# Substitutions in a minibinder against a DUF3830 family protein

The target was a DUF3830 family protein from Bacillales.

Target sequence: MSNQIKLSFPHHQIEIWADLLTEKAPITCKAIWEILETPLQVSCKHAMYTGKELSIQLPQERCDTTPLHEVAPENQTCFPAVGDLLFTYMPPYAWNGIPAPIYDLGCFYGQDCRTFFPMGWVPGNRFAAIRQEDLEAFALMGAKAIQEGQQTIILQRA

Starting binder sequence: SRVERDLRFLQENAKNFLQQAKSVFEKKGEDFSIEALLAVPDTPDMYNPYDPAFFKAQFVILLKMIEDLKARL

Backbone model:
């Protein structure tokens, strides 16, 4: 039984793995594992405010009926380390007045990141960590997102 | 100082953001400049994160954050 998820960037032939922090963020980890019963292909973009982050908005229809909806704080931080994956639930109207919930998956590829937004500090549940040996490839994808714009990513159980 | 480090942090974010906005313009076959970005009409398409109007709105917000930090120096 794997405690890992895989992040694939098919247009660049890069695959990276992250270890789920099931003891520190059990509810978040379990819910992420459940939504990935089927692999999820989405777009990610480079963050505007937090520093070296690739940001993913998980599809509402996958998440609305899971514990990710209104998930309580678990292993929260505003200061993610290199390789940290953070999950943040934002209720309707909490983000730029958007009338829908937002399920944000933040993937941090570099140092000195902080979850400092126009509306203030918004901590995320730190639920996974990218393997040390994959950090260099992950940072390359951060650079590609800056250079090329949005990137296709496939999230799946490893 | 911490304010100075935070200011440099946001200025680096702005630089990376402009490069990302440039790639969006180029995919549409358009030349990019800050003037071109700021001239984009305000639109209500909040469901397209790659809409140039979305990039304009976020850039204006980032500049305000930078100005707020400068005021603390």
């Amino acid at each position: 039984m794997s405690n890992q998820i895989k992040l694939s960037f098919p247009h660049h032939q890069i695959e990276i793995w992250a270890d789920l922090l099931t003891e520190k963020a059990p509810i978040t980890c379990k819910a992420i594992w459940e939504i990935l019963e089927t692999p999820l292909q989405v777009s990610c973009k480079h963050a505007m405010y937090t520093g070296k982050e690739l940001s993913i908005q998980l599809p509402q229809e996958r998440c609305d009926t899971t514990p990710l909806h209104e998930v309580a704080p678990e292993n929260q931080t505003c200061f993610p380390a290199v390789g940290d994956l953070l999950f943040t639930y934002m209720p309707p109207y909490a983000w730029n007045g958007i009338p829908a919930p937002i399920y944000d998956l933040g993937c941090f590829y570099g140092q000195d990141c902080r979850t400092f937004f126009p509306m203030g500090w918004v901590p995320g549940n730190r639920f996974a960590a990218i393997r040390q040996e994959d950090l260099e490839a992950f940072a390359l994808m951060g650079a590609k997102a800056i250079q090329e714009g949005q990137q296709t990513i496939i999230l799946q159980r490893a | 100082s911490r304010v100075e480090r935070d200011l440099r942090f946001l200025q680096e974010n702005a630089k990376n953001f402009l490069q990302q906005a440039k790639s969006v313009f180029e995919k549409k076959g358009e030349d990019f400049s800050i003037e071109a970005l700021l001239a984009v009409p305000d639109t209500p398409d909040m469901y397209n994160p790659y809409d140039p109007a979305f990039f304009k709105a976020q850039f204006v917000i980032l500049l305000k954050m930078i100005e707020d930090l400068k005021a603390r120096l």

All structures and outcomes described here were computational predictions, not experimental measurements.

## Round 1: F9W and N13F

In binder helix 1, F9 lay against target Y49, T50, G51 and R114, while N13 touched target M48 and hydrogen-bonded to the Y49 backbone. With F9W and N13F, predicted binding came out far weaker than for the starting baseline. No reliable pose emerged. The larger rings may have crowded this target loop.

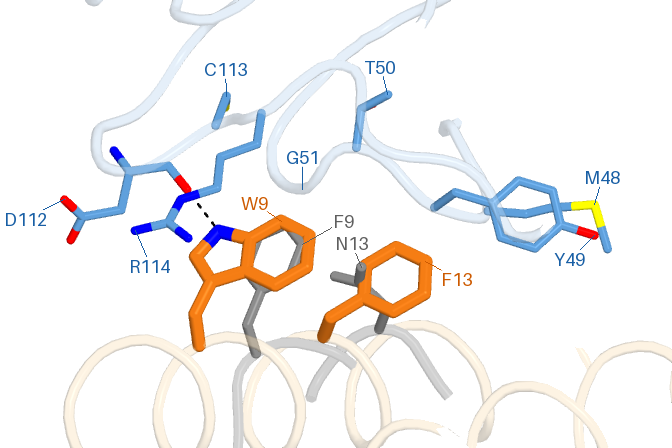
F9W and N13F near target M48, Y49 and R114, with old side chains gray, new ones orange and target residues blue. Dashes in these pictures mark polar contacts in a single prediction; the description keeps to bonds found in a majority of the models.

## Round 2: F9W and Y50K

F9W was next paired with Y50K, replacing a binder loop tyrosine that contacted target K45 and Q150. This variant was expected to bind far more weakly than the baseline. Its placement was uncertain. Tryptophan, shared with round 1, was a plausible cause but was not tested alone.

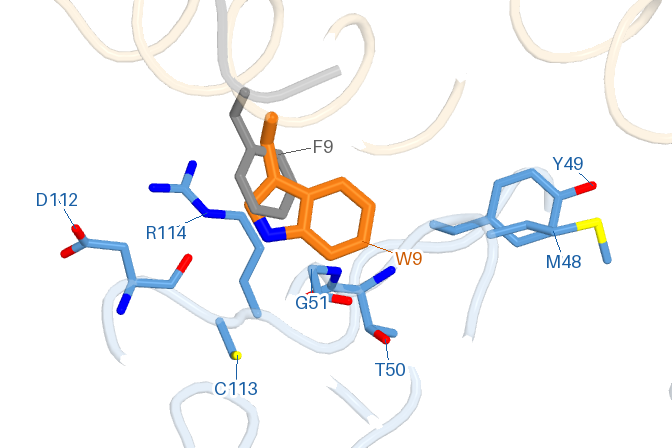
F9W, overlaid on the baseline pose, near target Y49, T50, G51 and R114.

## Round 3: Q58N

Q58N shortened a helix 3 residue that touched target M48 and hydrogen-bonded to Y49. The variant kept roughly the same predicted affinity and was not adopted. N58 preserved both interactions and also rested against Y49, suggesting that a shorter amide could serve the same role.

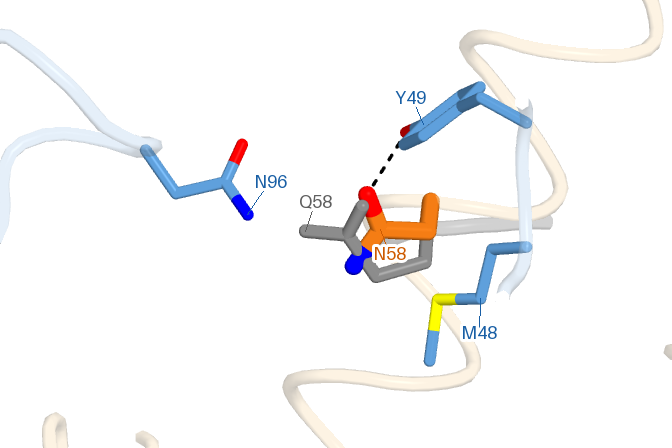
Q58N beside target M48, Y49 and N96.

## Round 4: F9L

F9L removed the aromatic ring that met target Y49, T50, G51 and R114. In the model, this hindered binding. L9 could not be placed reliably, but leucine may have covered the loop surface less well than a flat phenyl ring.

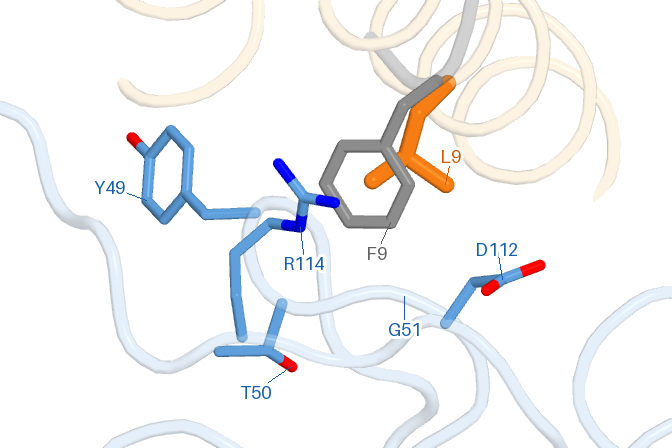
F9L beside target Y49, T50, G51 and R114.

## Round 5: K27H

K27H replaced a helix 1 lysine that lay along target E148 and hydrogen-bonded to its backbone. Set against the baseline, the variant was a weaker predicted binder. Its pose was unresolved, although histidine plausibly lacked the reach or positive charge of lysine.

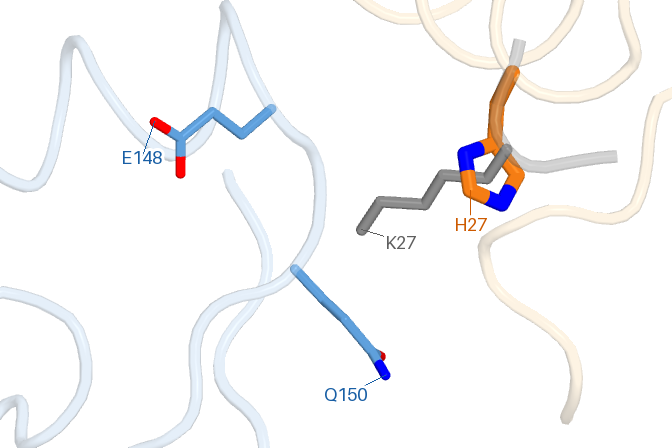
K27H near target E148 and Q150.

## Round 6: Q20R

Q20R altered a helix 1 glutamine that contacted target H46 and hydrogen-bonded to its backbone. The variant was predicted to associate less readily than the baseline. No dependable complex was obtained. A longer, charged side chain may have been difficult to accommodate here.

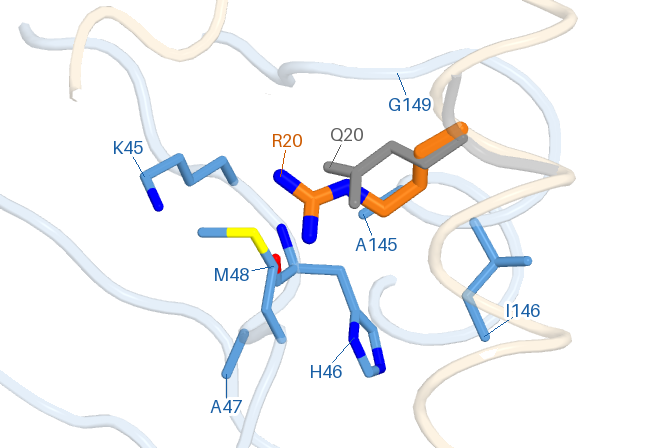
Q20R, overlaid on the baseline pose, near target K45, H46 and I146.

## Round 7: M65Y

M65Y replaced a helix 3 methionine nestled against target Y49, F116 and P118. With M65Y, computed binding came out weaker than for the baseline. The new contacts were uncertain, but flexible methionine probably fitted among these rings better than a rigid tyrosine ring.

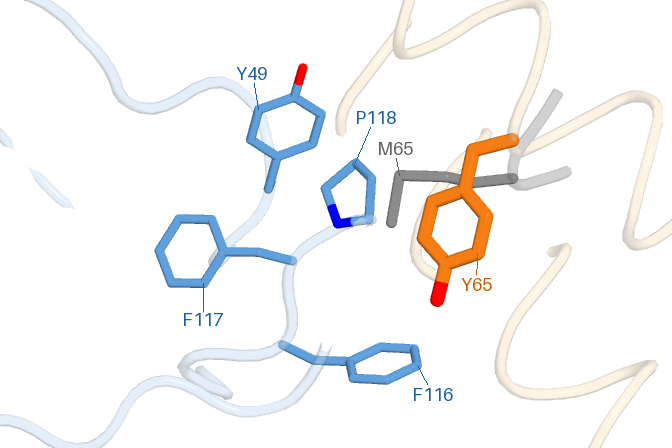
M65Y beside target Y49, F116 and P118.

## Round 8: N13T and Q20N

N13T and Q20N changed the binder amides that hydrogen-bonded to the target backbone at Y49 and H46, respectively. Binding was expected to be much weaker than the baseline's. The model gave no trustworthy pose. Shorter side chains may have missed their backbone partners, though the individual effects were not separable.

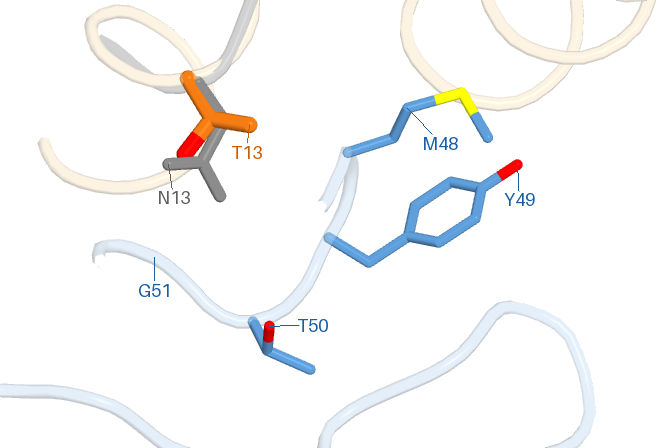
N13T, overlaid on the baseline pose, near target M48, Y49 and G51.

## Round 9: S23K and Q58F

S23K replaced a helix 1 serine touching target E148, and Q58F replaced the glutamine hydrogen-bonded to target Y49. The variant lost predicted affinity. Its arrangement on the target was unclear, and any attraction between lysine and E148 appeared insufficient to make the pair favorable.

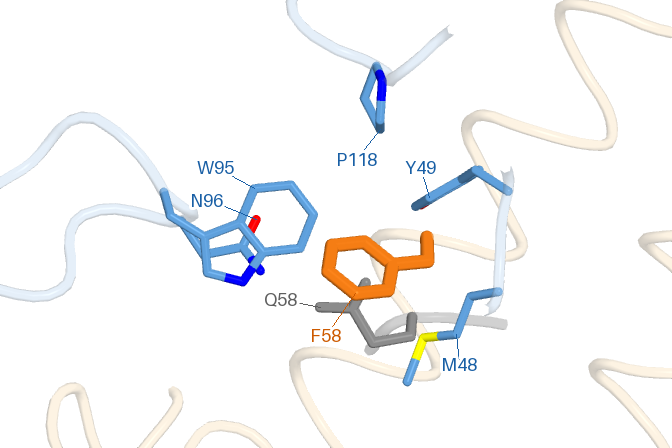
Q58F near target M48, Y49, W95 and P118.

## Round 10: S23L and K27H

S23L and K27H changed neighboring positions on helix 1 that both contacted target E148. Together they hindered modelled binding, and no pose was well supported. Since K27H had been unfavorable alone, it could account for the loss, leaving the effect of leucine unknown.

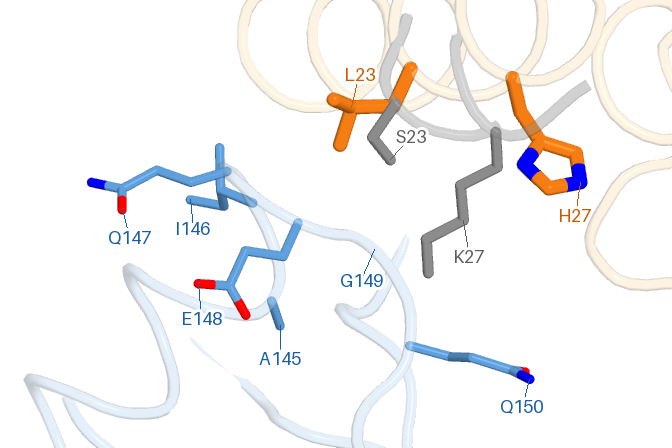
S23L and K27H near target I146, E148 and Q150.

## Round 11: Q58F

Q58F alone replaced the binder amide adjoining target M48 and Y49. Relative to the baseline, the variant was predicted to be a weaker binder. Although its contacts were unresolved, phenylalanine could not supply the side-chain hydrogen bond to Y49 that asparagine had kept, a likely reason for the difference.

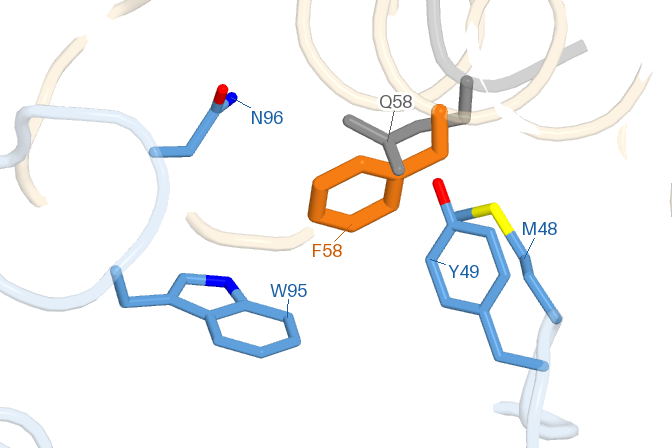
Q58F beside target M48, Y49, W95 and N96.

## Round 12: S23V and Q58H

S23V changed the serine beside target E148, and Q58H the glutamine beside target M48 and Y49. The variant was predicted to associate far more readily and became the baseline.

V23 rested on E148, while H58 retained the M48 contact and Y49 hydrogen bond. Binder Q20 gained contact with target I146 and lost its H46 backbone bond, and binder Y50 lost contact with target K45. Valine may have improved nonpolar packing, and histidine offered a ring that could still hydrogen-bond, but neither contribution was isolated.

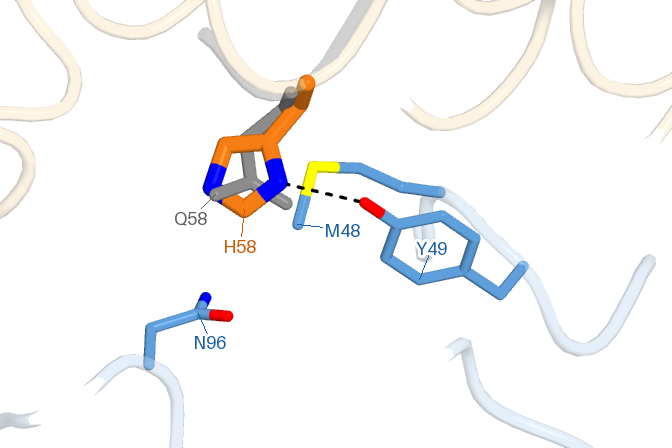
Q58H beside target M48, Y49 and N96.

## Round 13: Q20T

Q20T shortened the glutamine that now leaned on target I146. With Q20T, predicted binding came out weaker than for the new baseline. T20 hydrogen-bonded to the I146 backbone, which apparently did not compensate for the packing of the longer side chain.

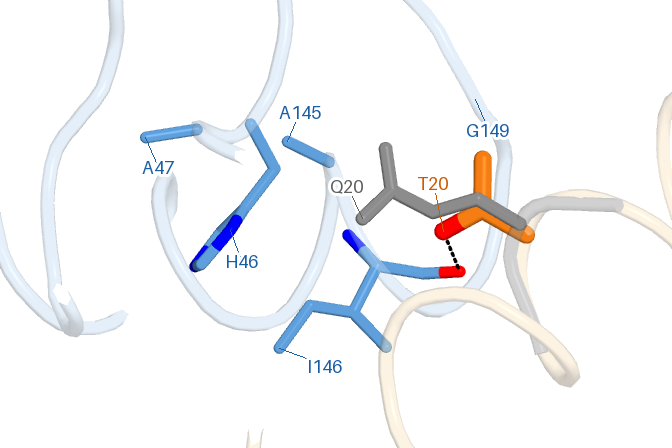
Q20T near target H46, A145 and I146.

## Round 14: N13Q and Q20S

N13Q lengthened the residue bonded to the target Y49 backbone, and Q20S shortened the one against target I146. Expected binding fell far below the baseline's. Q13 only grazed target M48, Y49 and G51, and S20 scarcely reached A145 and I146, suggesting that side-chain length mattered at one or both positions.

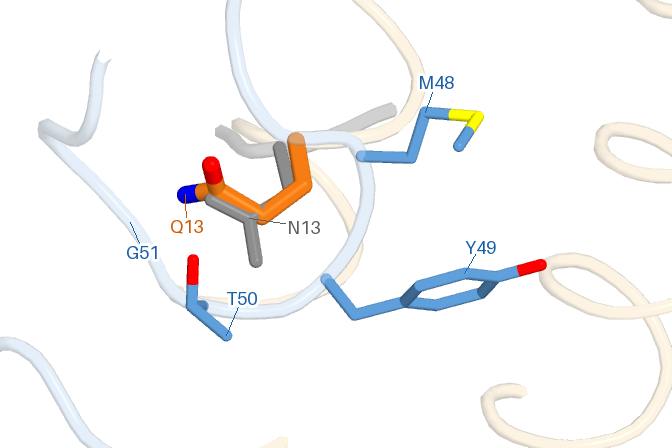
N13Q near target M48, Y49 and G51.

## Round 15: L10Q and Y50D

L10Q replaced a helix 1 leucine without persistent target contact, and Y50D replaced the loop tyrosine that touched and hydrogen-bonded to target Q150. The variant gained predicted affinity, and both substitutions were carried forward.

Q10 only brushed target Y49 and F116, while D50 kept the Q150 hydrogen bond. Binder N13 gained packing against target Y49, as did binder P49 against Q150. The benefit may thus have come indirectly through neighboring residues, and could not be assigned to either substitution.

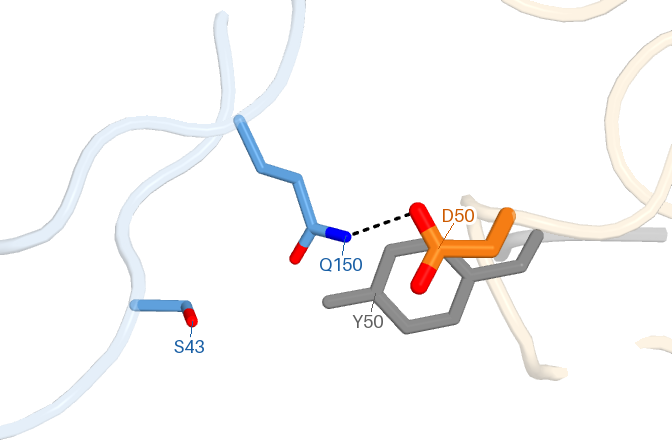
Y50D near target S43 and Q150.

## Round 16: F17L

F17L replaced a helix 1 phenylalanine resting on target M48. The substitution helped computed binding and entered the baseline. L17 still touched M48, while binder F55 and H58 gained packing against target M48 and Y49, respectively. The smaller residue probably let helix 3 settle more closely against this loop.

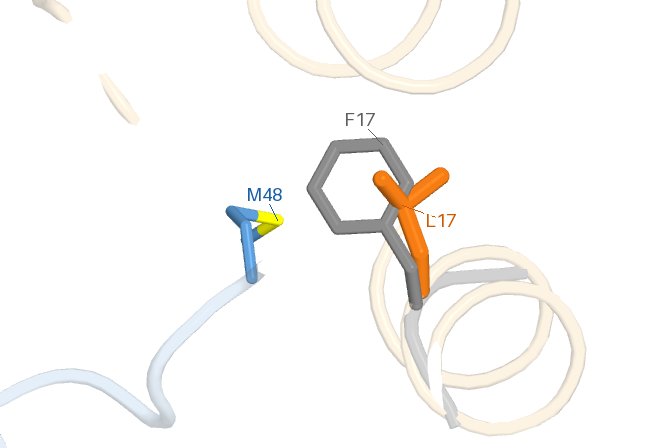
F17L beside target M48.

## Round 17: N13D and L62V

N13D put a charge on the residue bonded to the target Y49 backbone, and L62V shortened a helix 3 residue touching Y49. Set against the baseline, the variant was a far weaker predicted binder.

D13 still touched target M48 and Y49, but bonded to the G51 backbone instead and formed a salt bridge with R114. V62 remained against Y49. Binder F9 exchanged contacts with target T50 and G51 for D112, and binder F55 lost target M48. This rearrangement, the cost of burying a charge or the smaller valine may have outweighed the salt bridge.

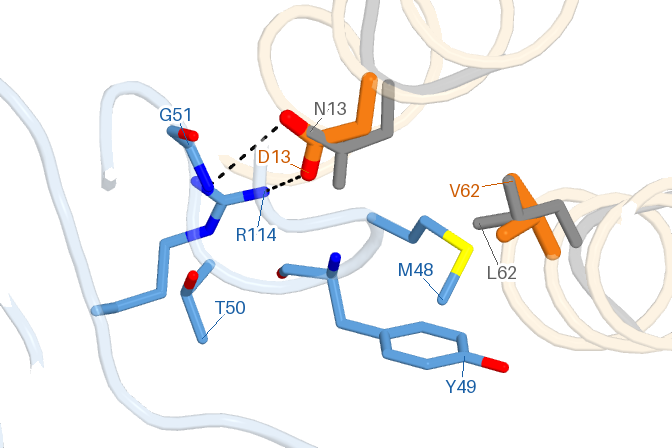
N13D and L62V near target M48, Y49, G51 and R114.

## Round 18: L17F and Y47L

L17F restored phenylalanine beside target M48, and Y47L replaced a binder loop tyrosine lying against target N96 and I98. The variant was predicted to associate less readily than the baseline. F17 touched M48, but binder F55 no longer did, and L47 retained only I98. Reversing round 16 could explain the loss, so the effect of Y47L remained uncertain.

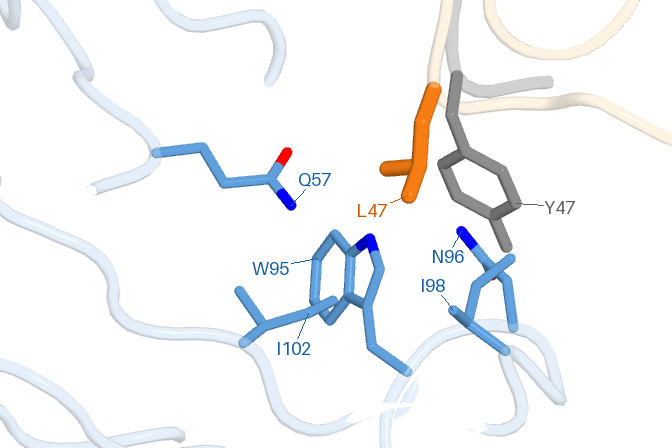
Y47L near target W95, N96 and I98.

## Final design and target preferences

The round 16 variant was the best overall. It carried L10Q, F17L, S23V, Y50D and Q58H, and was predicted to bind far more strongly than the starting design.

Final binder sequence: SRVERDLRFQQENAKNLLQQAKVVFEKKGEDFSIEALLAVPDTPDMYNPDDPAFFKAHFVILLKMIEDLKARL

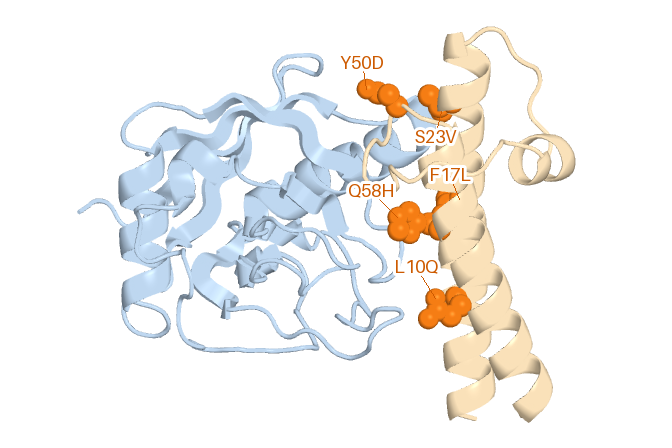
The final complex, with the target pale blue, the binder pale orange and side chains differing from the start as orange spheres.

The predictions favored a binder that enclosed target M48 and Y49 with fitted nonpolar side chains and well-placed hydrogen bonds. Binder L17, F54 and F55 surrounded M48, and binder I61, L62 and M65 covered Y49. Asparagine suited position 13, where it bonded to the Y49 backbone, while position 58 preferred a hydrogen-bonding side chain, histidine in the best design. Binder F9 and the D6 salt bridge engaged target R114. Farther along, binder N16, Q19 and Q20 met target I146, V23 met target E148, and D50 hydrogen-bonded to target Q150.

The predictions disfavored leucine at binder position 9, arginine or threonine at 20, histidine at 27, phenylalanine at 17 or 58, and tyrosine at 65. Every variant carrying F9W or replacing N13 fared far worse, though always with a second substitution. Overall, they favored preserving close packing over adding bulk or new polar contacts at its expense.